Biochemist: The target is a DUF4258 domain-containing protein from Thermoproteaceae: MCELTFHAEQRLRLRIYELKSSGVCIDDFEQEIIKAIEHACNGEYVNARNNQRILCMPINKCSNVMVIIIYTPIKYNGKKIKIITVIPTTKDKTIKRYCNYYKS

The starting antibody Fv, with heavy (HC) and light (LC) chains each numbered sequentially, is: VH: EVQLLQSGAELVRPGALVKLSCKASGFDFNSGDIHWVKQRPEQGLEWFGWILVSLNDVIYDPKFQGKASITADTSSNTAYLQLSSLTSEDTAVYYCAGNEVVRDGMEYWGQGTSVTVSS VL: DVLMTQTPLSLPVSLGDQASISCRSSQSDLLDKLFPRLEWYLQKPGQSPKLLIYKVSNRASGVPDRFSGSGSGTDFTLKISRVEAEDLGVYYCFQIGANQNTFGGGTKLEIK

The two are predicted to dock like this:
Amino acid sequence: MCELTFHAEQRLRLRIYELKSSGVCIDDFEQEIIKAIEHACNGEYVNARNNQRILCMPINKCSNVMVIIIYTPIKYNGKKIKIITVIPTTKDKTIKRYCNYYKS
Amino acid sequence: EVQLLQSGAELVRPGALVKLSCKASGFDFNSGDIHWVKQRPEQGLEWFGWILVSLNDVIYDPKFQGKASITADTSSNTAYLQLSSLTSEDTAVYYCAGNEVVRDGMEYWGQGTSVTVSS
Amino acid sequence: DVLMTQTPLSLPVSLGDQASISCRSSQSDLLDKLFPRLEWYLQKPGQSPKLLIYKVSNRASGVPDRFSGSGSGTDFTLKISRVEAEDLGVYYCFQIGANQNTFGGGTKLEIK
Repeated sequence: MCELTFHAEQRLRLRIYELKSSGVCIDDFEQEIIKAIEHACNGEYVNARNNQRILCMPINKCSNVMVIIIYTPIKYNGKKIKIITVIPTTKDKTIKRYCNYYKS
Repeated sequence: EVQLLQSGAELVRPGALVKLSCKASGFDFNSGDIHWVKQRPEQGLEWFGWILVSLNDVIYDPKFQGKASITADTSSNTAYLQLSSLTSEDTAVYYCAGNEVVRDGMEYWGQGTSVTVSS
Repeated sequence: DVLMTQTPLSLPVSLGDQASISCRSSQSDLLDKLFPRLEWYLQKPGQSPKLLIYKVSNRASGVPDRFSGSGSGTDFTLKISRVEAEDLGVYYCFQIGANQNTFGGGTKLEIK
């Protein structure tokens, strides 16, 4: 598991709490979010901007939830990818803003 | 050297409003976070909120929502804490504490600002 | 939300003694294995707090190796292997939560 900022860790906990409270997700959805973070830590992404990479993955156990992960690809020996934020969201505008993978 | 320099002591009346400042130097303010911590006289530490400066993203402890307003000004590398509707329970030292993007915890601390609410 | 219970409230020691301070959280979550969230701070008289330990067991920069943190789940311990005069003060544990971050009540480390 690569590093998350303090902000990303707290926001992740807050977002998971909100999802549990909303009734949008069924049990064990947290593991899907963790798995998405692992994909980002392995360097996967669907979009890139301003020296940041963006991974978007749907959460199967959550109705219409996309998890958006923004990270920096630090490429020095011994350095890890750094997760800047994790945004599980149902908001179409947010999803379009980050997950639009056009213009190869 | 990292420094968080806080504004000077405040003596205010109940019901008043006060705005405290926390100026950063030697610290990547734009990519970091600023926390605010309260300490009443002879009592422990109480975290009540923080801001991620780059995203202007603030989290408050629910006990302080409506009481506190946390902001940041990247042009001056300064974070602000505004406290409203002051009561004697707000008499305390208020610390700002900061963290760089690559660090964990509240690594850098200001010297604290004493706020005294007196009638 | 999270209640942090810290014991003892006061810990009188002689210089050179080993000291042990306990912190108990009212709950843990699935993420604690991946993102350990307990920290330790020292506040000396008249000074601002100072970070000692982050993520349960990692010493902050400049912190002597006589300080060690341990624990998992809801139970955490700070140990000082040989107390020195500069170690005196009040120790706080701190845990990151979802919308509330919580300090323990403090442990005053003082000379007998």

Structural biologist: All the complexes are modelled, so both structures and binding outcomes are predictions rather than measurements.

Biochemist: What does HC D57Y + LC D32E do?

Structural biologist: HC Asp57 hydrogen-bonds to target His7 and forms a salt bridge with target Arg11, while LC Asp32 pairs with target Arg13. The variant is a predicted loss. It has no reliable placement, but removing the charge facing Arg11 is a plausible cause.

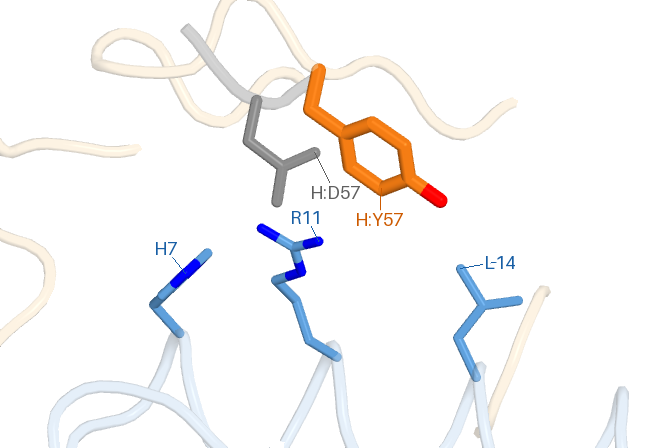
HC D57Y, with the old side chain gray, the new one orange, and target His7, Arg11 and Leu14 blue. Only one of the repeated predictions is pictured each time, with dashes for its possible hydrogen bonds; the text goes by what most predictions agree on, which may be fewer bonds.

Biochemist: And LC F35Q + LC A98M?

Structural biologist: LC Phe35 lies against target Met1, Leu4, Glu9 and Leu12, and LC Ala98 against target Arg13. Predicted binding is essentially unchanged. The glutamine only grazes target Glu9, but the methionine reaches target Tyr17 and LC Arg37 gains contacts, perhaps compensating. The baseline stays.

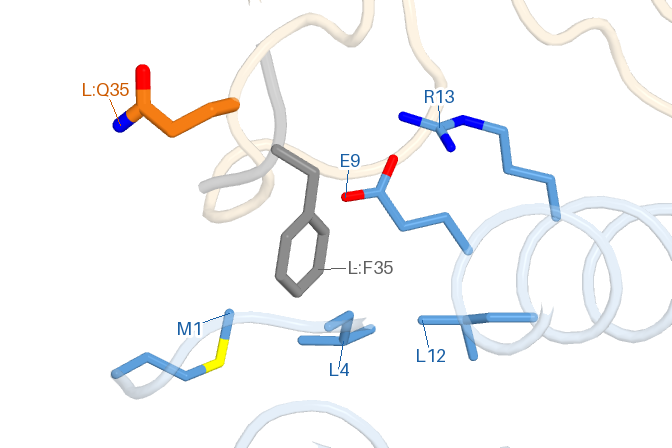
LC F35Q beside target Met1, Leu4, Glu9, Leu12 and Arg13.

Biochemist: What about HC V58Q + HC V101M?

Structural biologist: HC Val58 brushes target Arg11, and HC Val101 skims target Thr5, Lys82 and Ile84. The prediction stays level, so neither substitution is kept. The new residues make backbone hydrogen bonds to Arg11 and Lys82 respectively, which probably need no particular side chain.

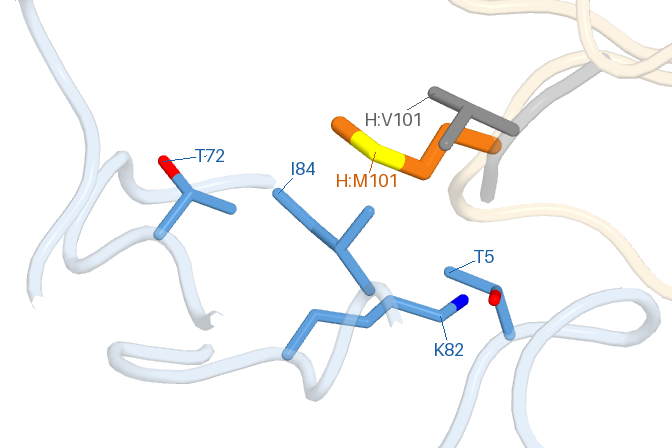
HC V101M near target Thr5, Thr72, Lys82 and Ile84.

Biochemist: How does LC F35M + LC I96V fare?

Structural biologist: LC Phe35 covers the patch around target Leu4, and LC Ile96 touches target Phe6 and Gln10. There is no appreciable predicted change, and the baseline stands. Methionine still covers Leu4 and valine keeps both partners, so these hydrophobic replacements appear adequate.

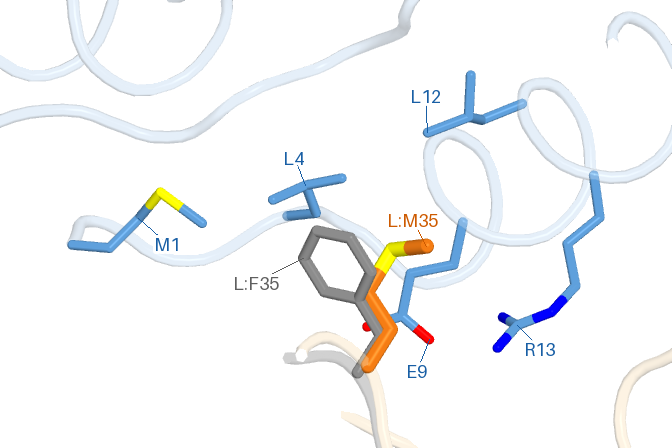
LC F35M with target Met1, Leu4, Glu9, Leu12 and Arg13.

Biochemist: And LC L34Y + LC I96M?

Structural biologist: LC Leu34 rests on target Ile34, and LC Ile96 on target Phe6 and Gln10. This gives a predicted gain and becomes the baseline. The tyrosine keeps Ile34, adds target Met1 and hydrogen-bonds to target Gln31, while the flexible methionine extends to target Glu9. Longer reach at either position may be responsible.

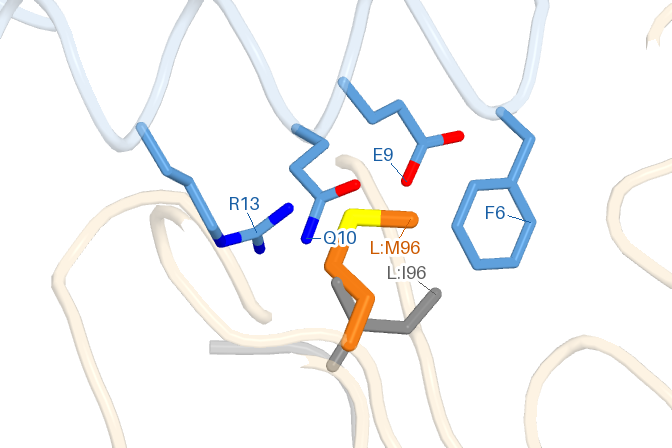
LC I96M among target Phe6, Glu9, Gln10 and Arg13.

Biochemist: What happens with HC V58W + HC V102E + LC F35E?

Structural biologist: HC Val58 now has a backbone hydrogen bond to target Arg11, HC Val102 grazes target Glu3, Ile74 and Lys82, and LC Phe35 contacts target Met1, Leu4, Glu9 and Ile34. A predicted loss follows. Tryptophan keeps the backbone bond, but neither glutamate makes much contact. Putting an acid by that largely hydrophobic patch, near target Glu9, is probably unfavorable.

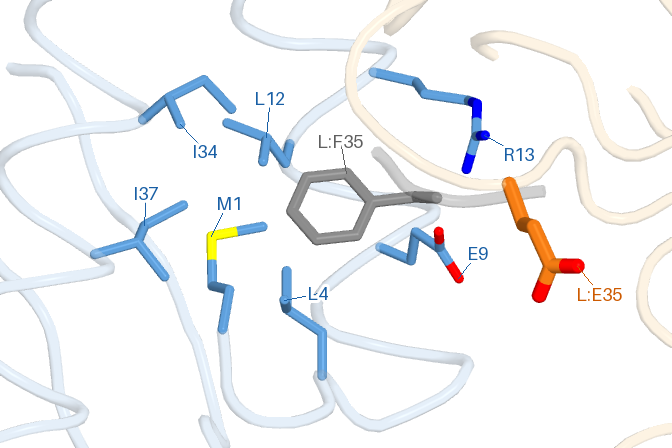
LC F35E with target residues including Leu4, Glu9, Arg13 and Ile34.

Biochemist: What about HC D28T + HC L55K?

Structural biologist: HC Asp28 has no stable partner, while HC Leu55 leans on target Ile84 and Thr85. The result is a predicted gain, and both substitutions carry forward. Neither new residue holds a contact, though LC Met96 picks up target Arg13 and LC Ala98 engages target Gln10 and Tyr17. The local contacts do not explain the gain.

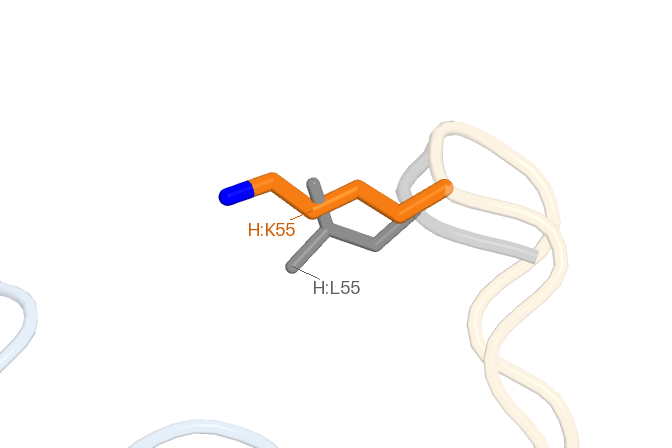
HC L55K, with the old binder laid onto the new pose and no target residue close enough to draw.

Biochemist: And HC R103K + LC Y34N + LC R37M?

Structural biologist: HC Arg103 touches target Phe6, LC Tyr34 meets target Gln31 and Ile34, and LC Arg37 forms a salt bridge with target Glu9. Together the substitutions bring a predicted loss. Lysine only brushes Phe6, asparagine drops the Gln31 hydrogen bond, and methionine touches Glu9 without pairing its charge. HC Asp57 also loses its salt bridge, so several missing polar interactions may contribute.

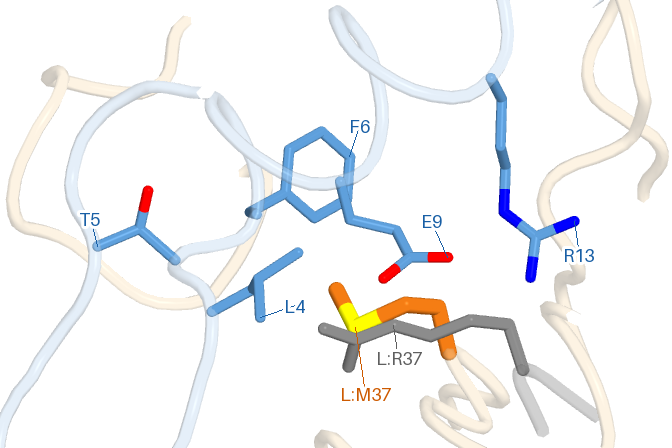
LC R37M near target Leu4, Thr5, Phe6, Glu9 and Arg13.

Biochemist: How about HC W50Q + HC V102F?

Structural biologist: HC Trp50 spans target Phe6, His7 and Gln10, hydrogen-bonding to the last, and HC Val102 meets target Tyr76. This is a predicted loss. Phenylalanine adds target Thr72 and Lys82, but glutamine hardly reaches the helix. The broad indole ring probably supplies more than those additions replace.

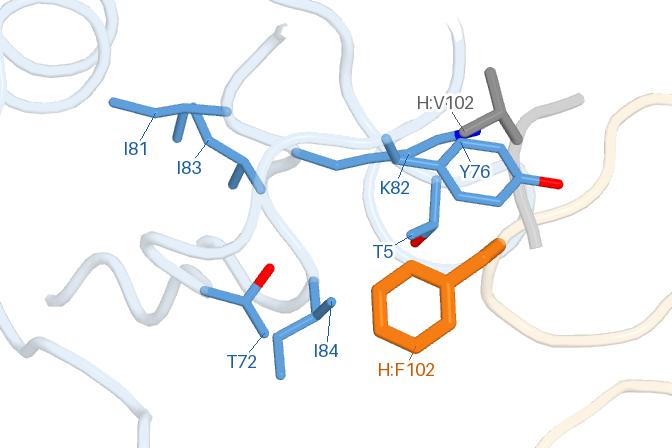
HC V102F with target residues including Thr72, Tyr76 and Lys82.

Biochemist: What does HC D57A + LC L31V give?

Structural biologist: HC Asp57 holds target His7 and Arg11, and LC Leu31 nestles among target Leu12, Arg13, Ile16 and Glu30. The predicted loss is large, with no dependable arrangement of the complex. Shortening both side chains presumably sacrifices a charge pair and hydrophobic contact at once.

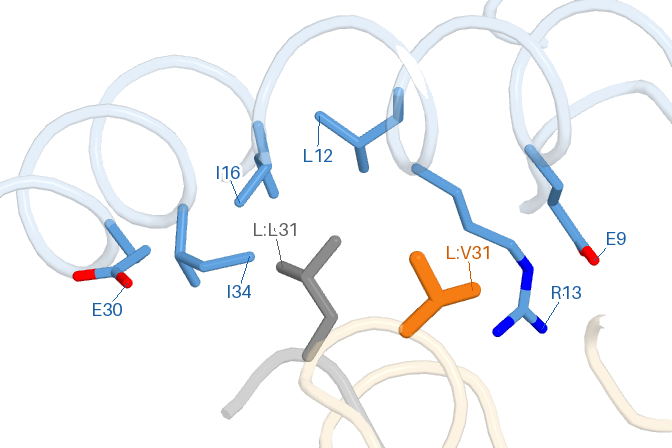
LC L31V with target residues including Leu12, Arg13, Ile16 and Glu30.

Biochemist: And HC L52N + HC R103L + LC D32H?

Structural biologist: HC Leu52 contacts target His7, HC Arg103 touches target Phe6, and LC Asp32 pairs with target Arg13. All three substitutions enter the baseline on a predicted gain. Asparagine keeps His7, leucine settles against target Tyr76, and histidine lies along Arg13 with a hydrogen bond, so that salt bridge seems replaceable. Leucine may suit the aromatic surface, but its share cannot be separated.

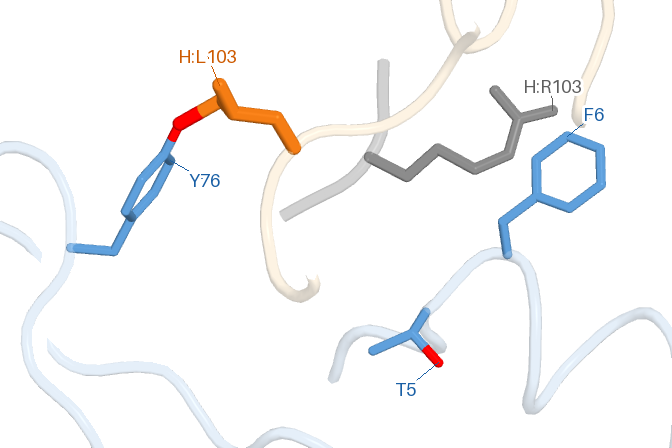
HC R103L beside target Thr5, Phe6 and Tyr76.

Biochemist: What about HC V101E + HC V102T + LC Q100S?

Structural biologist: HC Val101 skims target Thr5, HC Val102 sits against target Tyr76 and Ile83, and LC Gln100 has no lasting contact. The variant shows a predicted loss. Glutamate meets Thr5 more fully and serine stays free, but the threonine and HC Leu103 both lose Tyr76. Added polarity may draw this loop off the hydrophobic strand surface.

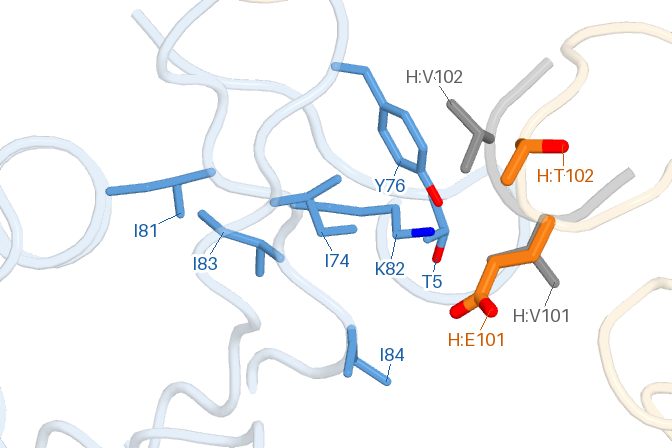
HC V101E + HC V102T with target residues including Thr5, Tyr76, Lys82 and Ile83.

Biochemist: How does HC N52Q + LC F35L + LC R37I fare?

Structural biologist: HC Asn52 touches target His7, and LC Phe35 target Leu4 and Ile37. LC Arg37 pairs with target Glu9, lies on target Phe6 and hydrogen-bonds to the Leu4 backbone. A large predicted loss results, leaving no trustworthy pose. Isoleucine can make neither of arginine's polar interactions, a likely contributor.

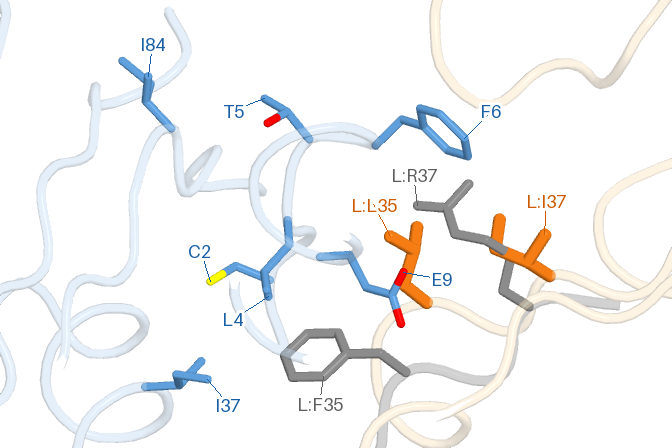
LC F35L + LC R37I with target residues including Leu4, Phe6, Glu9 and Ile37.

Biochemist: And LC L30H + LC F35I + LC R37L?

Structural biologist: LC Leu30 rests against target Glu30 and Gln31, while LC Phe35 and LC Arg37 have the partners just described. Here too the predicted loss is large, and the new contacts are uncertain. The missing arginine is again a suspect, although both variants also remove the aromatic ring.

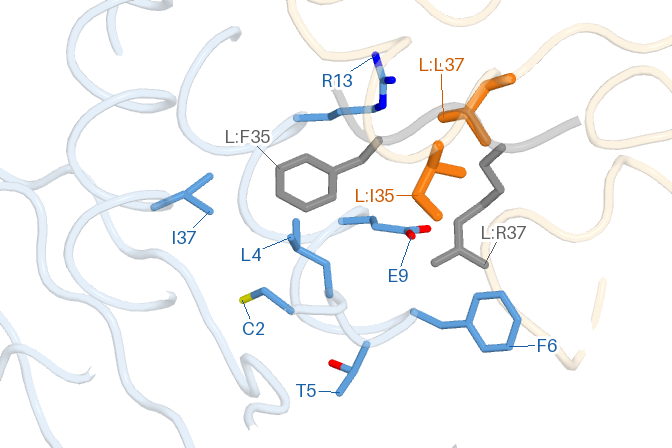
LC F35I + LC R37L with target residues including Leu4, Phe6, Glu9 and Arg13.

Biochemist: What does HC V101L + LC F35Y do?

Structural biologist: HC Val101 lightly touches target Thr5, and LC Phe35 lies against target Leu4 and Ile37. The pair produces a large predicted loss. Yet leucine contacts target Thr5 and Lys82, and tyrosine adds target Glu9 and Ile34. Some contacts vanish elsewhere, including HC Leu103 with target Tyr76, but they do not clearly explain the size of the loss.

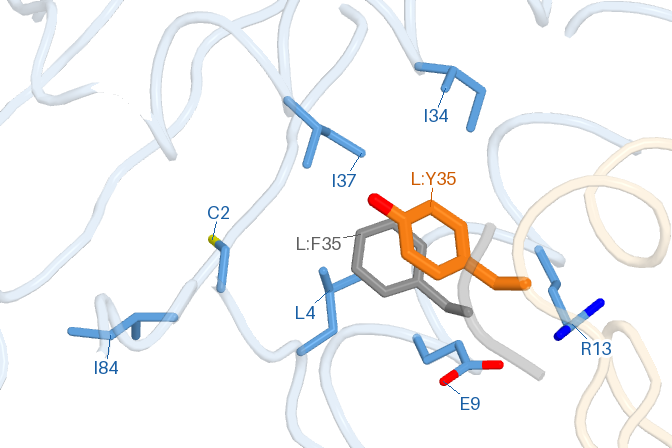
LC F35Y with target residues including Leu4, Glu9, Ile34 and Ile37.

Biochemist: Which design comes out best overall?

Structural biologist: It carries HC D28T + HC L52N + HC L55K + HC R103L + LC D32H + LC L34Y + LC I96M. Its predicted gain over the start is large, with moderate confidence in the modelled interface: VH: EVQLLQSGAELVRPGALVKLSCKASGFTFNSGDIHWVKQRPEQGLEWFGWINVSKNDVIYDPKFQGKASITADTSSNTAYLQLSSLTSEDTAVYYCAGNEVVLDGMEYWGQGTSVTVSS VL: DVLMTQTPLSLPVSLGDQASISCRSSQSDLLHKYFPRLEWYLQKPGQSPKLLIYKVSNRASGVPDRFSGSGSGTDFTLKISRVEAEDLGVYYCFQMGANQNTFGGGTKLEIK

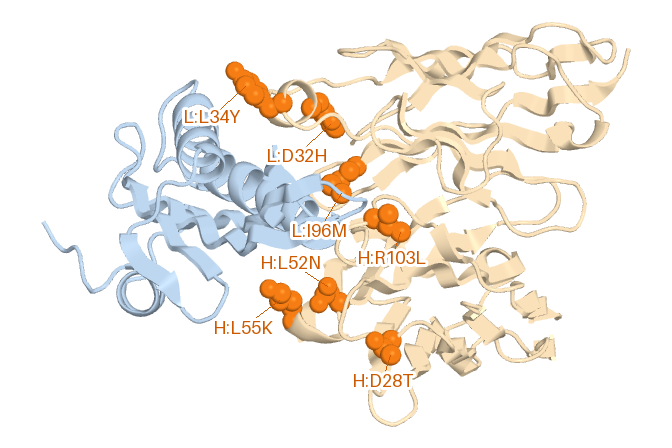
The final complex, with the target pale blue, the binder pale orange and side chains that differ from the start as orange spheres.

Biochemist: So what does this target want from a binder?

Structural biologist: The predictions favor surrounding the helix that carries target Phe6 through Tyr17. That means a broad aromatic at HC 50, an acid at HC 57 for target His7 and Arg11, and arginine at LC 37 for target Glu9. Hydrophobic LC Leu31 and LC Met96 lie along the helix, while polar LC Asp29 and LC His32 engage target Arg13.

On the flanks, they favor nonpolar HC Val102 and HC Leu103 against target Tyr76, and LC Tyr34 against target Ile34. LC 35 accepts glutamine or methionine in the starting background, but phenylalanine looks safest later.

They disfavor replacing HC Trp50, HC Asp57 or LC Arg37, shortening LC Leu31, or making HC 102 polar. Because every variant combines substitutions, each of these preferences remains an inference.